Student: The target is a plasmid maintenance system killer protein from Mesorhizobium: MLTYFSYQRLSSSMKVRFARKIDALVETDQANSTGLPAGVIASARTKLQFIRGARDERDLRQWTSLHFKRLKGDTNECSIRLNDQYRMHFTLDSSCQPNEIEVTFIGDPH

The starting binder is a nanobody, numbered sequentially: EVQLVESGGGVVQPGGSLRLSCVASRITSSLGAMAWYRQTPGNQRDWLATILKSGSTFYADSVKGRFTVSRDNAKNTVYLQMNSLRPEDTALYYCRDEDHEYWGQGTLVTVSS

Computed backbone of the complex, before any changes:
């Protein structure tokens, strides 16, 4: 949504929100409260900055080691790799412009 | 497997410019997604910029408008053009192969009067 006084971050940026408040801490000075390893926090921050600048899922697929994939069950839910053990799951709504992402999980799904 | 060698670091005054290079070797195919990071002592490596195989570029807010990443696929080389340098840009700069998750050895940039 544009306000009549603000036009920041409108062009090709994906819109990101968090389903769980604990996951939203990953981008704050309280990230250690997530209980995630420091390397995972750093990886999540990098990938979220990349996602916020991405136009759509085609940009996500070009970073091969992200292992971007849609999860089973014919849902909008997607997964990317943060490292060998940790994943970020999110829904991706490509019917909106900008595309909308809701982070649903950061952790070890195994 | 892939080896990455950064170069172009050095000492520069505030407001100056430097261009870093990252040459990749031992590649079985063309380079994919490549990125630049930097690190100060006692801190984690900070992401700066990524360039995809398509040429699309992405930047951290801290460097937008001052840094430009580019690539020369024929030379398997990625560049970081750094303009309007500030003392806080002093760091060890690394390139990373984001598809294979390999790091270079780093090149030091010092911005001081």
């Amino acid at each position: 949504m544009l306000t009549y006084f603000s036009y920041q971050r409108l062009s090709s940026s994906m819109k990101v929100r968090f389903a769980r408040k604990i996951d939203a801490l990953v981008e704050t000075d309280q990230a250690n409260s997530t209980g995630l390893p420091a390397g995972v926090i750093a990886s999540a921050r990098t990938k979220l900055q990349f996602i916020r600048g991405a136009r759509d899922e085609r940009d996500l697929r070009q970073w091969t080691s992200l292992h971007f994939k849609r999860l089973k069950g014919d849902t909008n839910e997607c997964s990317i790799r943060l490292n060998d053990q940790y994943r970020m799951h999110f829904t991706l709504d490509s019917s909106c412009q900008p595309n909308e992402i809701e982070v649903t999980f950061i952790g070890d799904p195994h | 497997e892939v080896q990455l060698v950064e170069s172009g670091g050095g000492v520069v005054q505030p407001g100056g410019s430097l261009r870093l290079s990252c040459v990749a070797s031992r590649i079985t195919s063309s380079l994919g997604a490549m990125a630049w990071y930097r690190q100060t002592p006692g801190n984690q490596r900070d992401w700066l910029a990524t360039i995809l195989k398509s040429g699309s570029t992405f930047y951290a807010d801290s460097v937008k408008g001052r840094f430009t990443v580019s690539r020369d696929n024929a030379k398997n080389t990625v560049y970081l053009q750094m303009n309007s340098l500030r003392p806080e840009d002093t760091a060890l700069y690394y390139c990373r192969d984001e598809d294979h998750e390999y790091w270079g050895q780093g090149t030091l940039v010092t911005v001081s009067s």

How does it sit?

Tutor: Its CDR2 loop covers the target's Phe50 through Gln62, CDR3 reaches Trp63 through Ser65 and Arg81, and framework Trp47 rests on the target's Thr46 and Gln49. All structures and outcomes here are computed, without experimental testing.

Student: Mutated residues are the binder's, and their partners the target's. Take leucine 52 to phenylalanine and threonine 57 to isoleucine, both in CDR2. Leu52 touches Phe50, Asp59 and Gln62; Thr57 has no steady partner. Does this at least match the start?

Tutor: No, it is predicted to fall far short. No reliable pose emerges, and either mutation could be responsible.

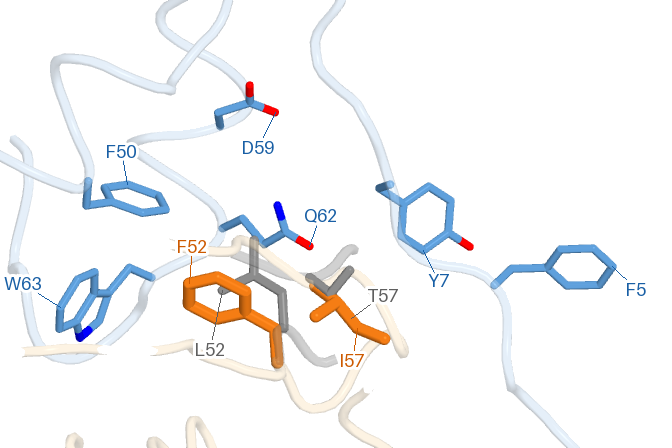
Leucine 52 to phenylalanine and threonine 57 to isoleucine near target Phe50 and Gln62, with old side chains gray, new ones orange and target residues blue. Each close-up shows one of several predicted models, with close polar atoms joined by dashes; some don't hold up in repeat predictions, and the text doesn't count them.

Student: What would you anticipate from leucine 52 to isoleucine with glutamate 98 to glutamine? In CDR3, Glu98 lies against Trp63, and its backbone hydrogen-bonds to Trp63 and Ser65.

Tutor: A steep predicted decline, with no settled pose. Altered branching or lost charge might explain it.

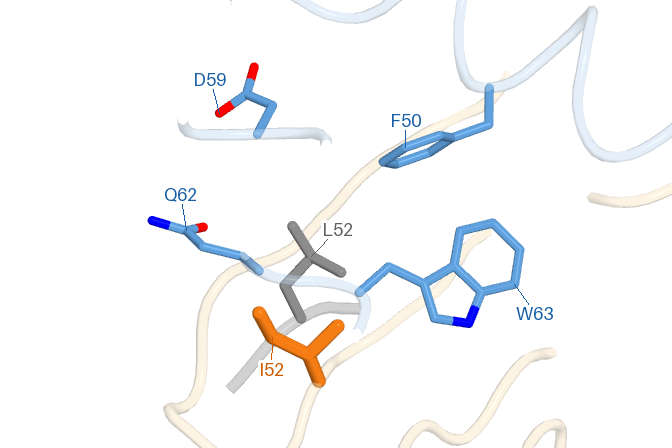
Leucine 52 to isoleucine beside target Phe50 and Trp63.

Student: Should we expect improvement from serine 56 to threonine with glutamate 98 to aspartate? Ser56, in CDR2, hydrogen-bonds to Arg55.

Tutor: No, expect a large decline and an uncertain placement. Aspartate keeps the charge but may lack the reach.

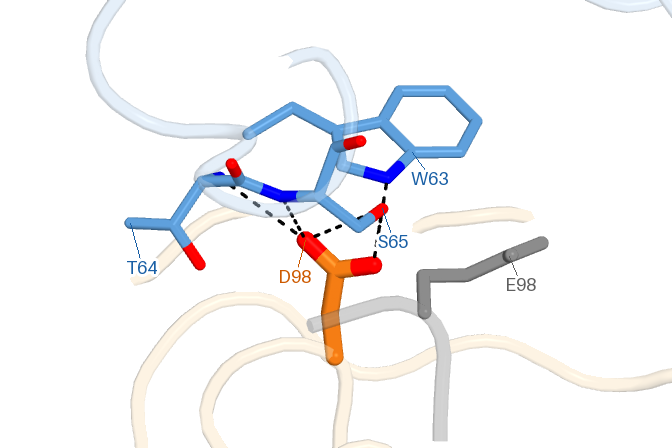
Glutamate 98 to aspartate beside target Trp63 and Ser65.

Student: Leucine 52 to phenylalanine with glutamate 101 to proline: keep or toss? Glu101, in CDR3, touches Ser65 and forms a salt bridge with Arg81.

Tutor: Toss; predicted binding is far worse, without a dependable pose. Proline cannot form that bridge and may distort the loop.

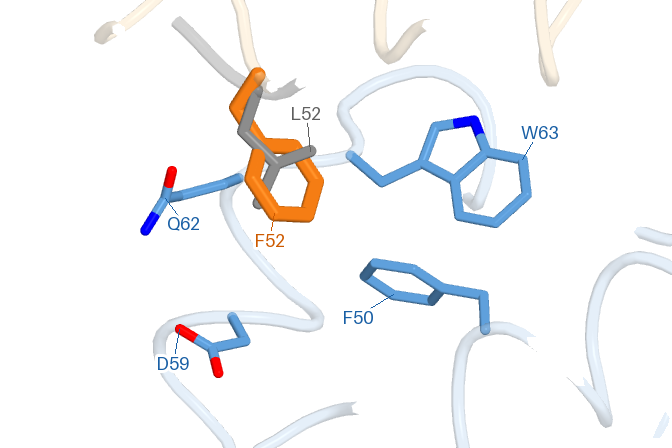
Leucine 52 to phenylalanine near target Phe50 and Gln62.

Student: Does leucine 52 to valine with phenylalanine 58 to leucine hold level? Phe58, in CDR2, covers Phe50, Gly53, Ala54 and Asp59.

Tutor: No, it is predicted to fall well below, with no clear docking. Shrinking both may leave Phe50 poorly covered.

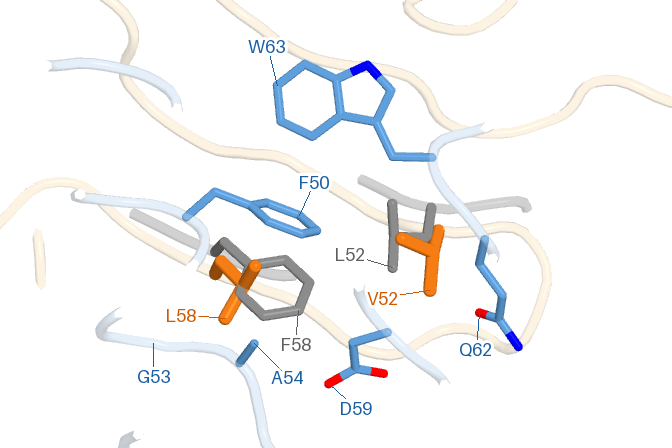
Phenylalanine 58 to leucine and leucine 52 to valine around target Phe50.

Student: What about serine 54 to arginine with serine 56 to alanine? These CDR2 serines hydrogen-bond to Gln62 and Arg55, respectively.

Tutor: I anticipate a large decline. No trustworthy pose remains, perhaps because both hydroxyls go and a positive charge arrives near Arg55.

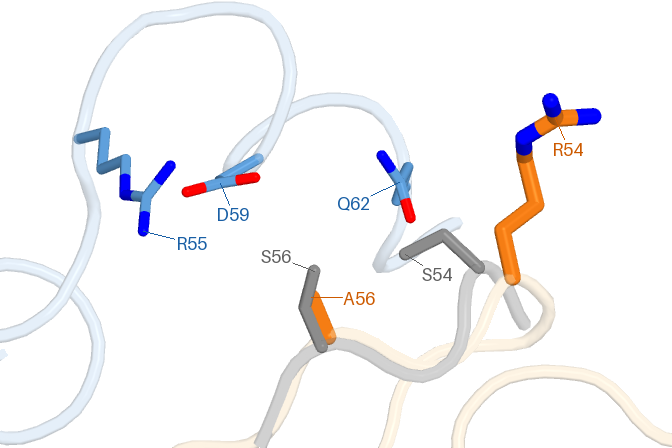
Serine 54 to arginine and serine 56 to alanine near target Arg55 and Gln62.

Student: Would phenylalanine 58 to serine with glutamate 101 to glutamine help? They touch the Phe50 patch and Arg81, respectively.

Tutor: No, expect much weaker binding and no definite pose. Losing nonpolar surface and a charge pair could both cost.

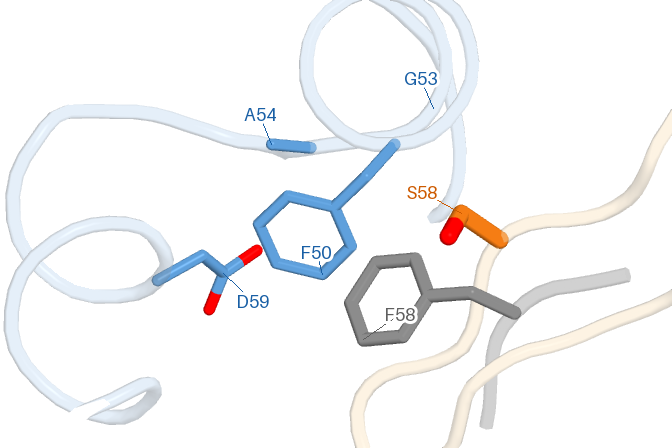
Phenylalanine 58 to serine beside target Phe50 and Gly53.

Student: Keep or toss alanine 33 to valine with serine 56 to glycine? Ala33, in CDR1, touches Trp63; Ser56 bonds to Arg55.

Tutor: Toss; predicted binding worsens. Val33 still touches Trp63, but Gly56 has no steady partner, so the missing hydrogen bond may matter.

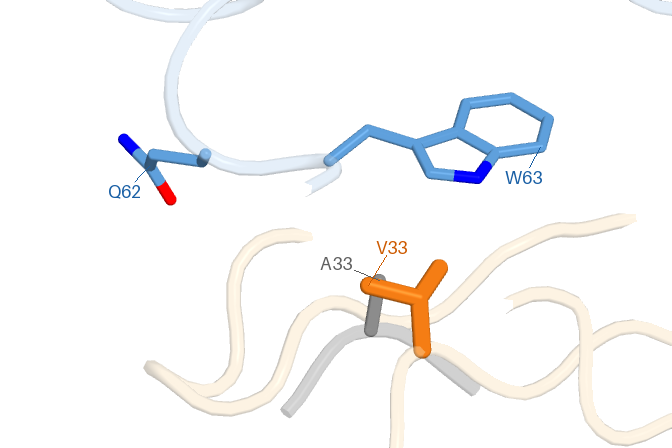
Alanine 33 to valine beside target Trp63.

Student: Does serine 29 to phenylalanine with phenylalanine 58 to valine clear the bar? Ser29, in CDR1, has no steady contact; Phe58 covers the Phe50 patch.

Tutor: Yes, it is predicted to surpass it by far, becoming the best design so far. Val58 touches Phe50 and Gly53, and the binder's Thr50 now reaches the target's Phe50. Compact valine may allow closer seating, though Phe29, without steady contacts, could help indirectly.

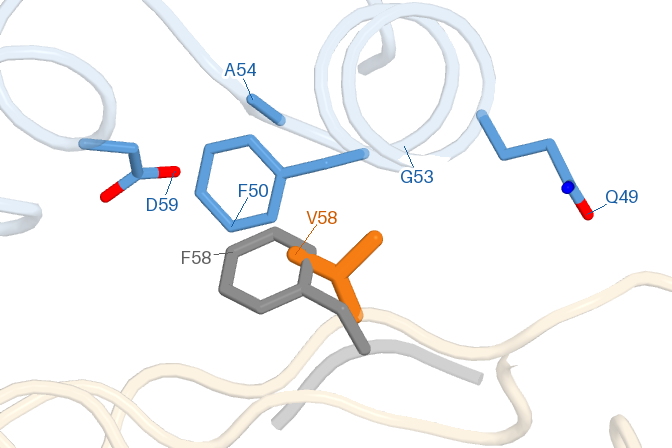
Phenylalanine 58 to valine beside target Phe50 and Gly53.

Student: From there, what would serine 54 to threonine with aspartate 99 to glycine do? Ser54 hydrogen-bonds to Gln62, and CDR3's Asp99 to Thr64 and Ser65.

Tutor: Cause a large predicted decline. Thr54 only grazes Gln62, and Gly99 has just a backbone bond to Thr64. New contacts from the binder's Lys53 and Glu101 apparently cannot compensate.

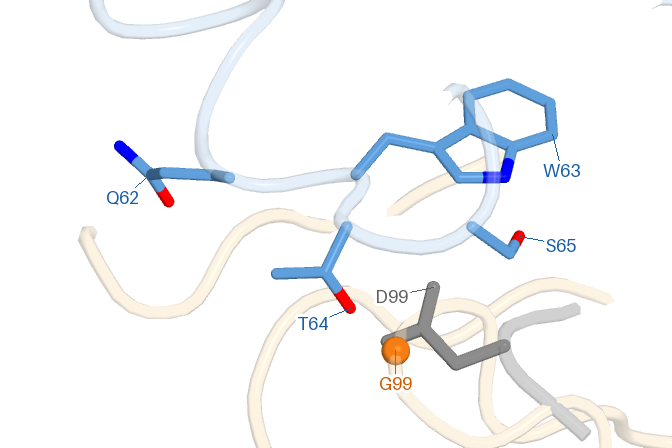
Aspartate 99 to glycine beside target Thr64 and Ser65.

Student: Should leucine 52 to phenylalanine with histidine 100 to arginine improve it? Leu52 touches Phe50, Asp59 and Gln62; His100, in CDR3, lacks steady contacts.

Tutor: Yes, improvement is expected, making this the best design so far. Phe52 touches Phe50, Gln62 and Trp63; Arg100 has no steady partner. Framework Tyr37 and Gln44 gain the target's Thr46 and Arg45, while Ala33 loses Trp63. Phe52 fared badly alongside Phe58, so perhaps valine makes room for its ring, but the accompanying mutations differ too.

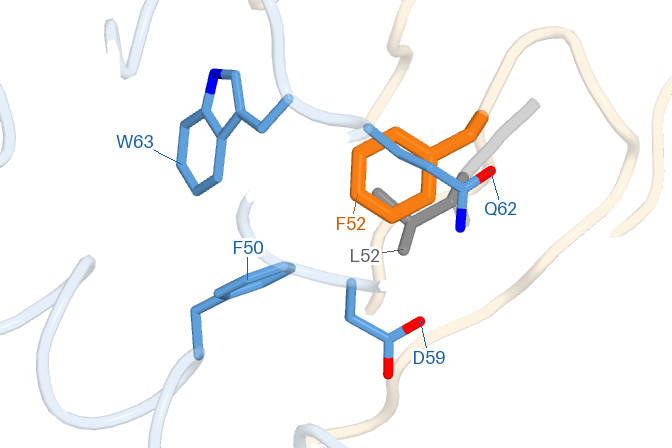
Leucine 52 to phenylalanine among target Phe50, Gln62 and Trp63.

Student: Serine 54 to threonine with serine 56 to isoleucine: keep or toss? Both serines now hydrogen-bond to Gln62.

Tutor: Either; predicted binding is about the same, so the serines stay. Thr54 keeps its bond and Ile56 lies against Gln62, perhaps replacing a bond with packing. Threonine's tolerance here hints that Gly99 caused the earlier drop.

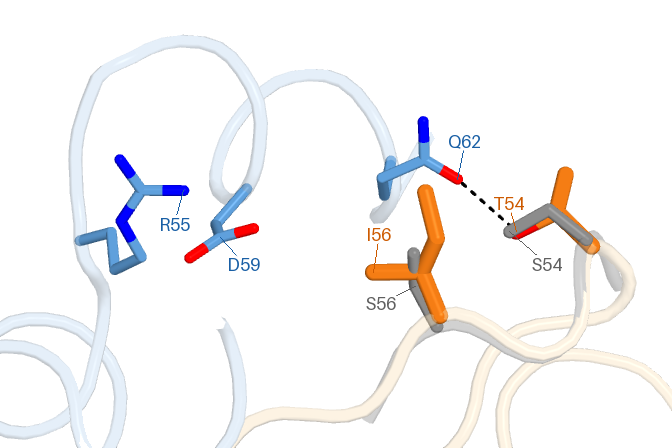
Serine 56 to isoleucine and serine 54 to threonine near target Gln62.

Student: Can serine 56 to arginine with valine 58 to glutamate match the best design so far? Ser56 bonds to Gln62; Val58 now touches Phe50, Gly53, Ala54 and Asp59.

Tutor: No, it is predicted to fall far short, with no convincing pose. Glutamate probably suits neither the nonpolar patch nor acidic Asp59.

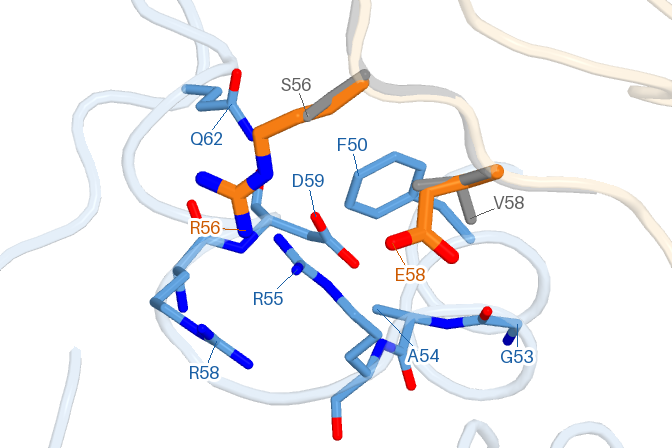
Valine 58 to glutamate and serine 56 to arginine near target Phe50, Arg55 and Asp59, overlaid on the earlier design's pose.

Student: What do you anticipate from valine 58 to alanine with aspartate 99 to asparagine? Val58 covers that patch; Asp99 now only brushes Trp63 through Ser65.

Tutor: A large predicted decline. The pose shifts, Ala58 touches only Phe50 and Gly53, and Asn99 makes a backbone bond to Thr64. Alanine may be too small.

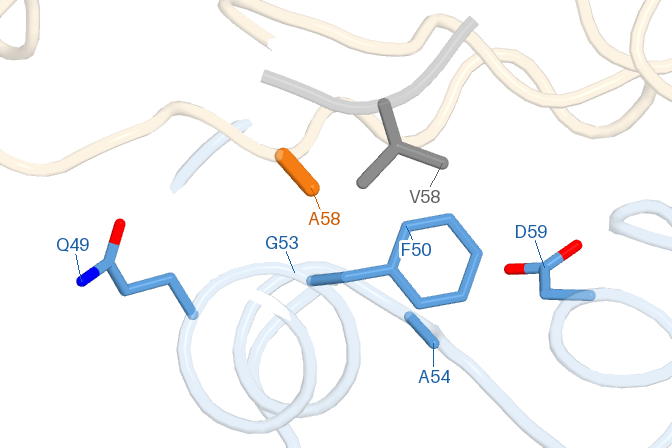
Valine 58 to alanine beside target Phe50 and Gly53.

Student: Might valine 58 to lysine with glutamate 98 to aspartate improve things? Val58 meets Phe50; Glu98 touches Trp63 and bonds to Ser65.

Tutor: No, expect a sharp decline, with the pose unresolved. Burying lysine's charge is probably costly, and Asp98 again accompanies a loss.

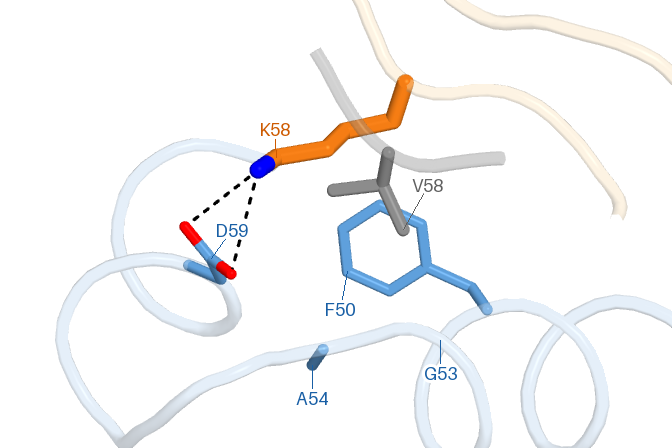
Valine 58 to lysine near target Phe50 and Asp59.

Student: Keep or toss phenylalanine 52 to leucine with valine 58 to phenylalanine? Both currently touch Phe50, and Phe52 also reaches Gln62 and Trp63.

Tutor: Toss; predicted binding is much worse. Both restored residues regain their original contacts, but Trp47 loses Phe50 and Gln44 its bond to the target's Arg45. Since Phe29 and Arg100 remain, the pair at 52 and 58 evidently matters.

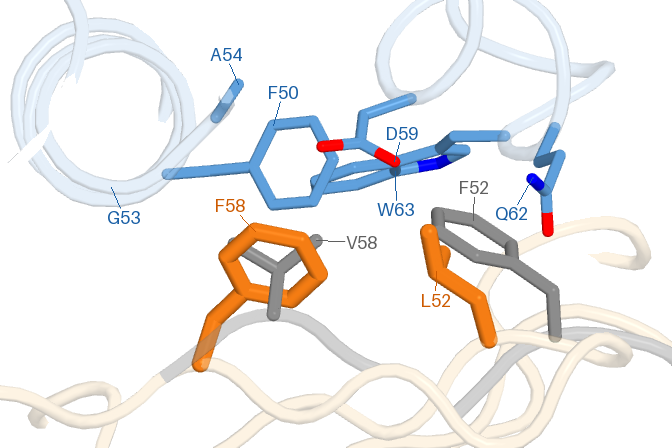
Valine 58 to phenylalanine and phenylalanine 52 to leucine around target Phe50.

Student: Does phenylalanine 52 to isoleucine with glutamate 98 to tyrosine measure up? Both existing residues touch Trp63.

Tutor: No, it is predicted to lag far behind, with no credible placement. Changing both may disrupt the fit around Trp63.

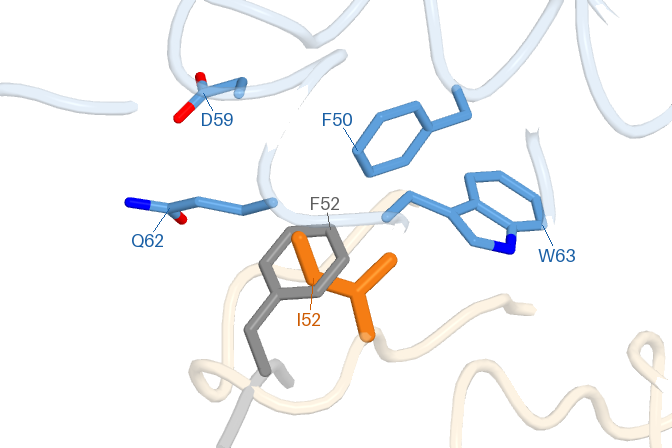
Phenylalanine 52 to isoleucine near target Phe50 and Trp63.

Student: And serine 56 to phenylalanine with tyrosine 59 to histidine? Ser56 bonds to Gln62; Tyr59, in CDR2, skims Gly53.

Tutor: I anticipate a large decline. Phe56 meets Asp59 and Gln62, and His59 still skims Gly53. Framework contacts rearrange and Glu98 loses its Ser65 bond, so the ring may displace the binder.

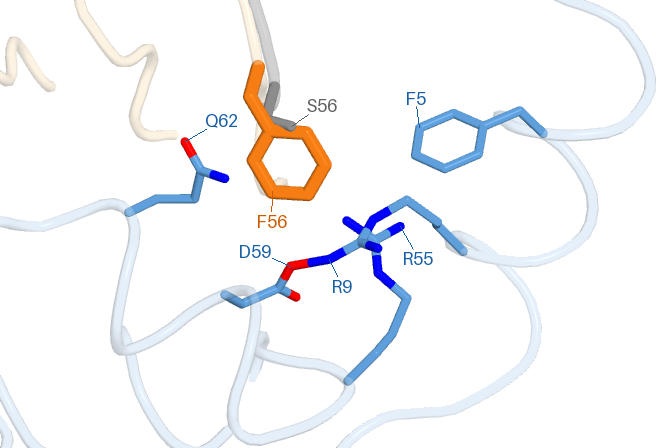
Serine 56 to phenylalanine near target Asp59 and Gln62.

Student: Which design comes out best?

Tutor: The one carrying Phe29, Phe52, Val58 and Arg100, predicted to bind far better than the start, with a confidently modelled interface: EVQLVESGGGVVQPGGSLRLSCVASRITFSLGAMAWYRQTPGNQRDWLATIFKSGSTVYADSVKGRFTVSRDNAKNTVYLQMNSLRPEDTALYYCRDEDREYWGQGTLVTVSS

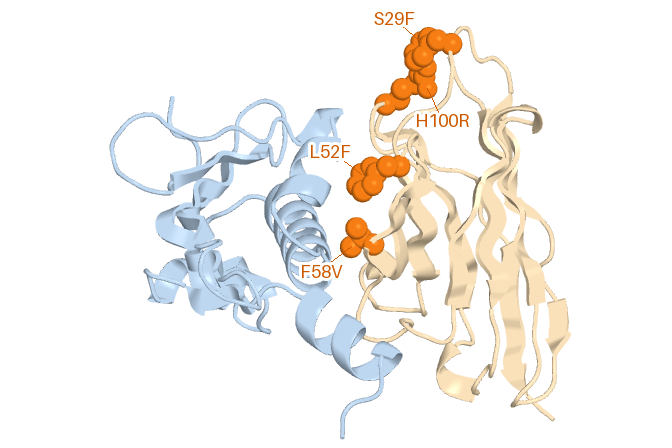
The final complex, target pale blue and binder pale orange, with side chains that differ from the start as orange spheres.

Student: What does this target want?

Tutor: The predictions favor nonpolar cover for its Phe50: an aromatic ring at binder position 52 that also reaches Trp63, compact valine at 58, and Trp47 and Thr50 alongside. They favor small hydrogen-bonding residues at 54 and 56 facing Gln62, though threonine and isoleucine are tolerated there together. The binder's Glu98 against Trp63, Asp99 nearby and Glu101 paired with Arg81 look worth retaining, as do framework contacts with the target's Arg45, Thr46 and Gln49.

They disfavor charged, polar or tiny residues at 58, the original Leu52 and Phe58 pairing, and arginine or phenylalanine at 56. Because every step pairs two mutations, each single-position preference remains an inference.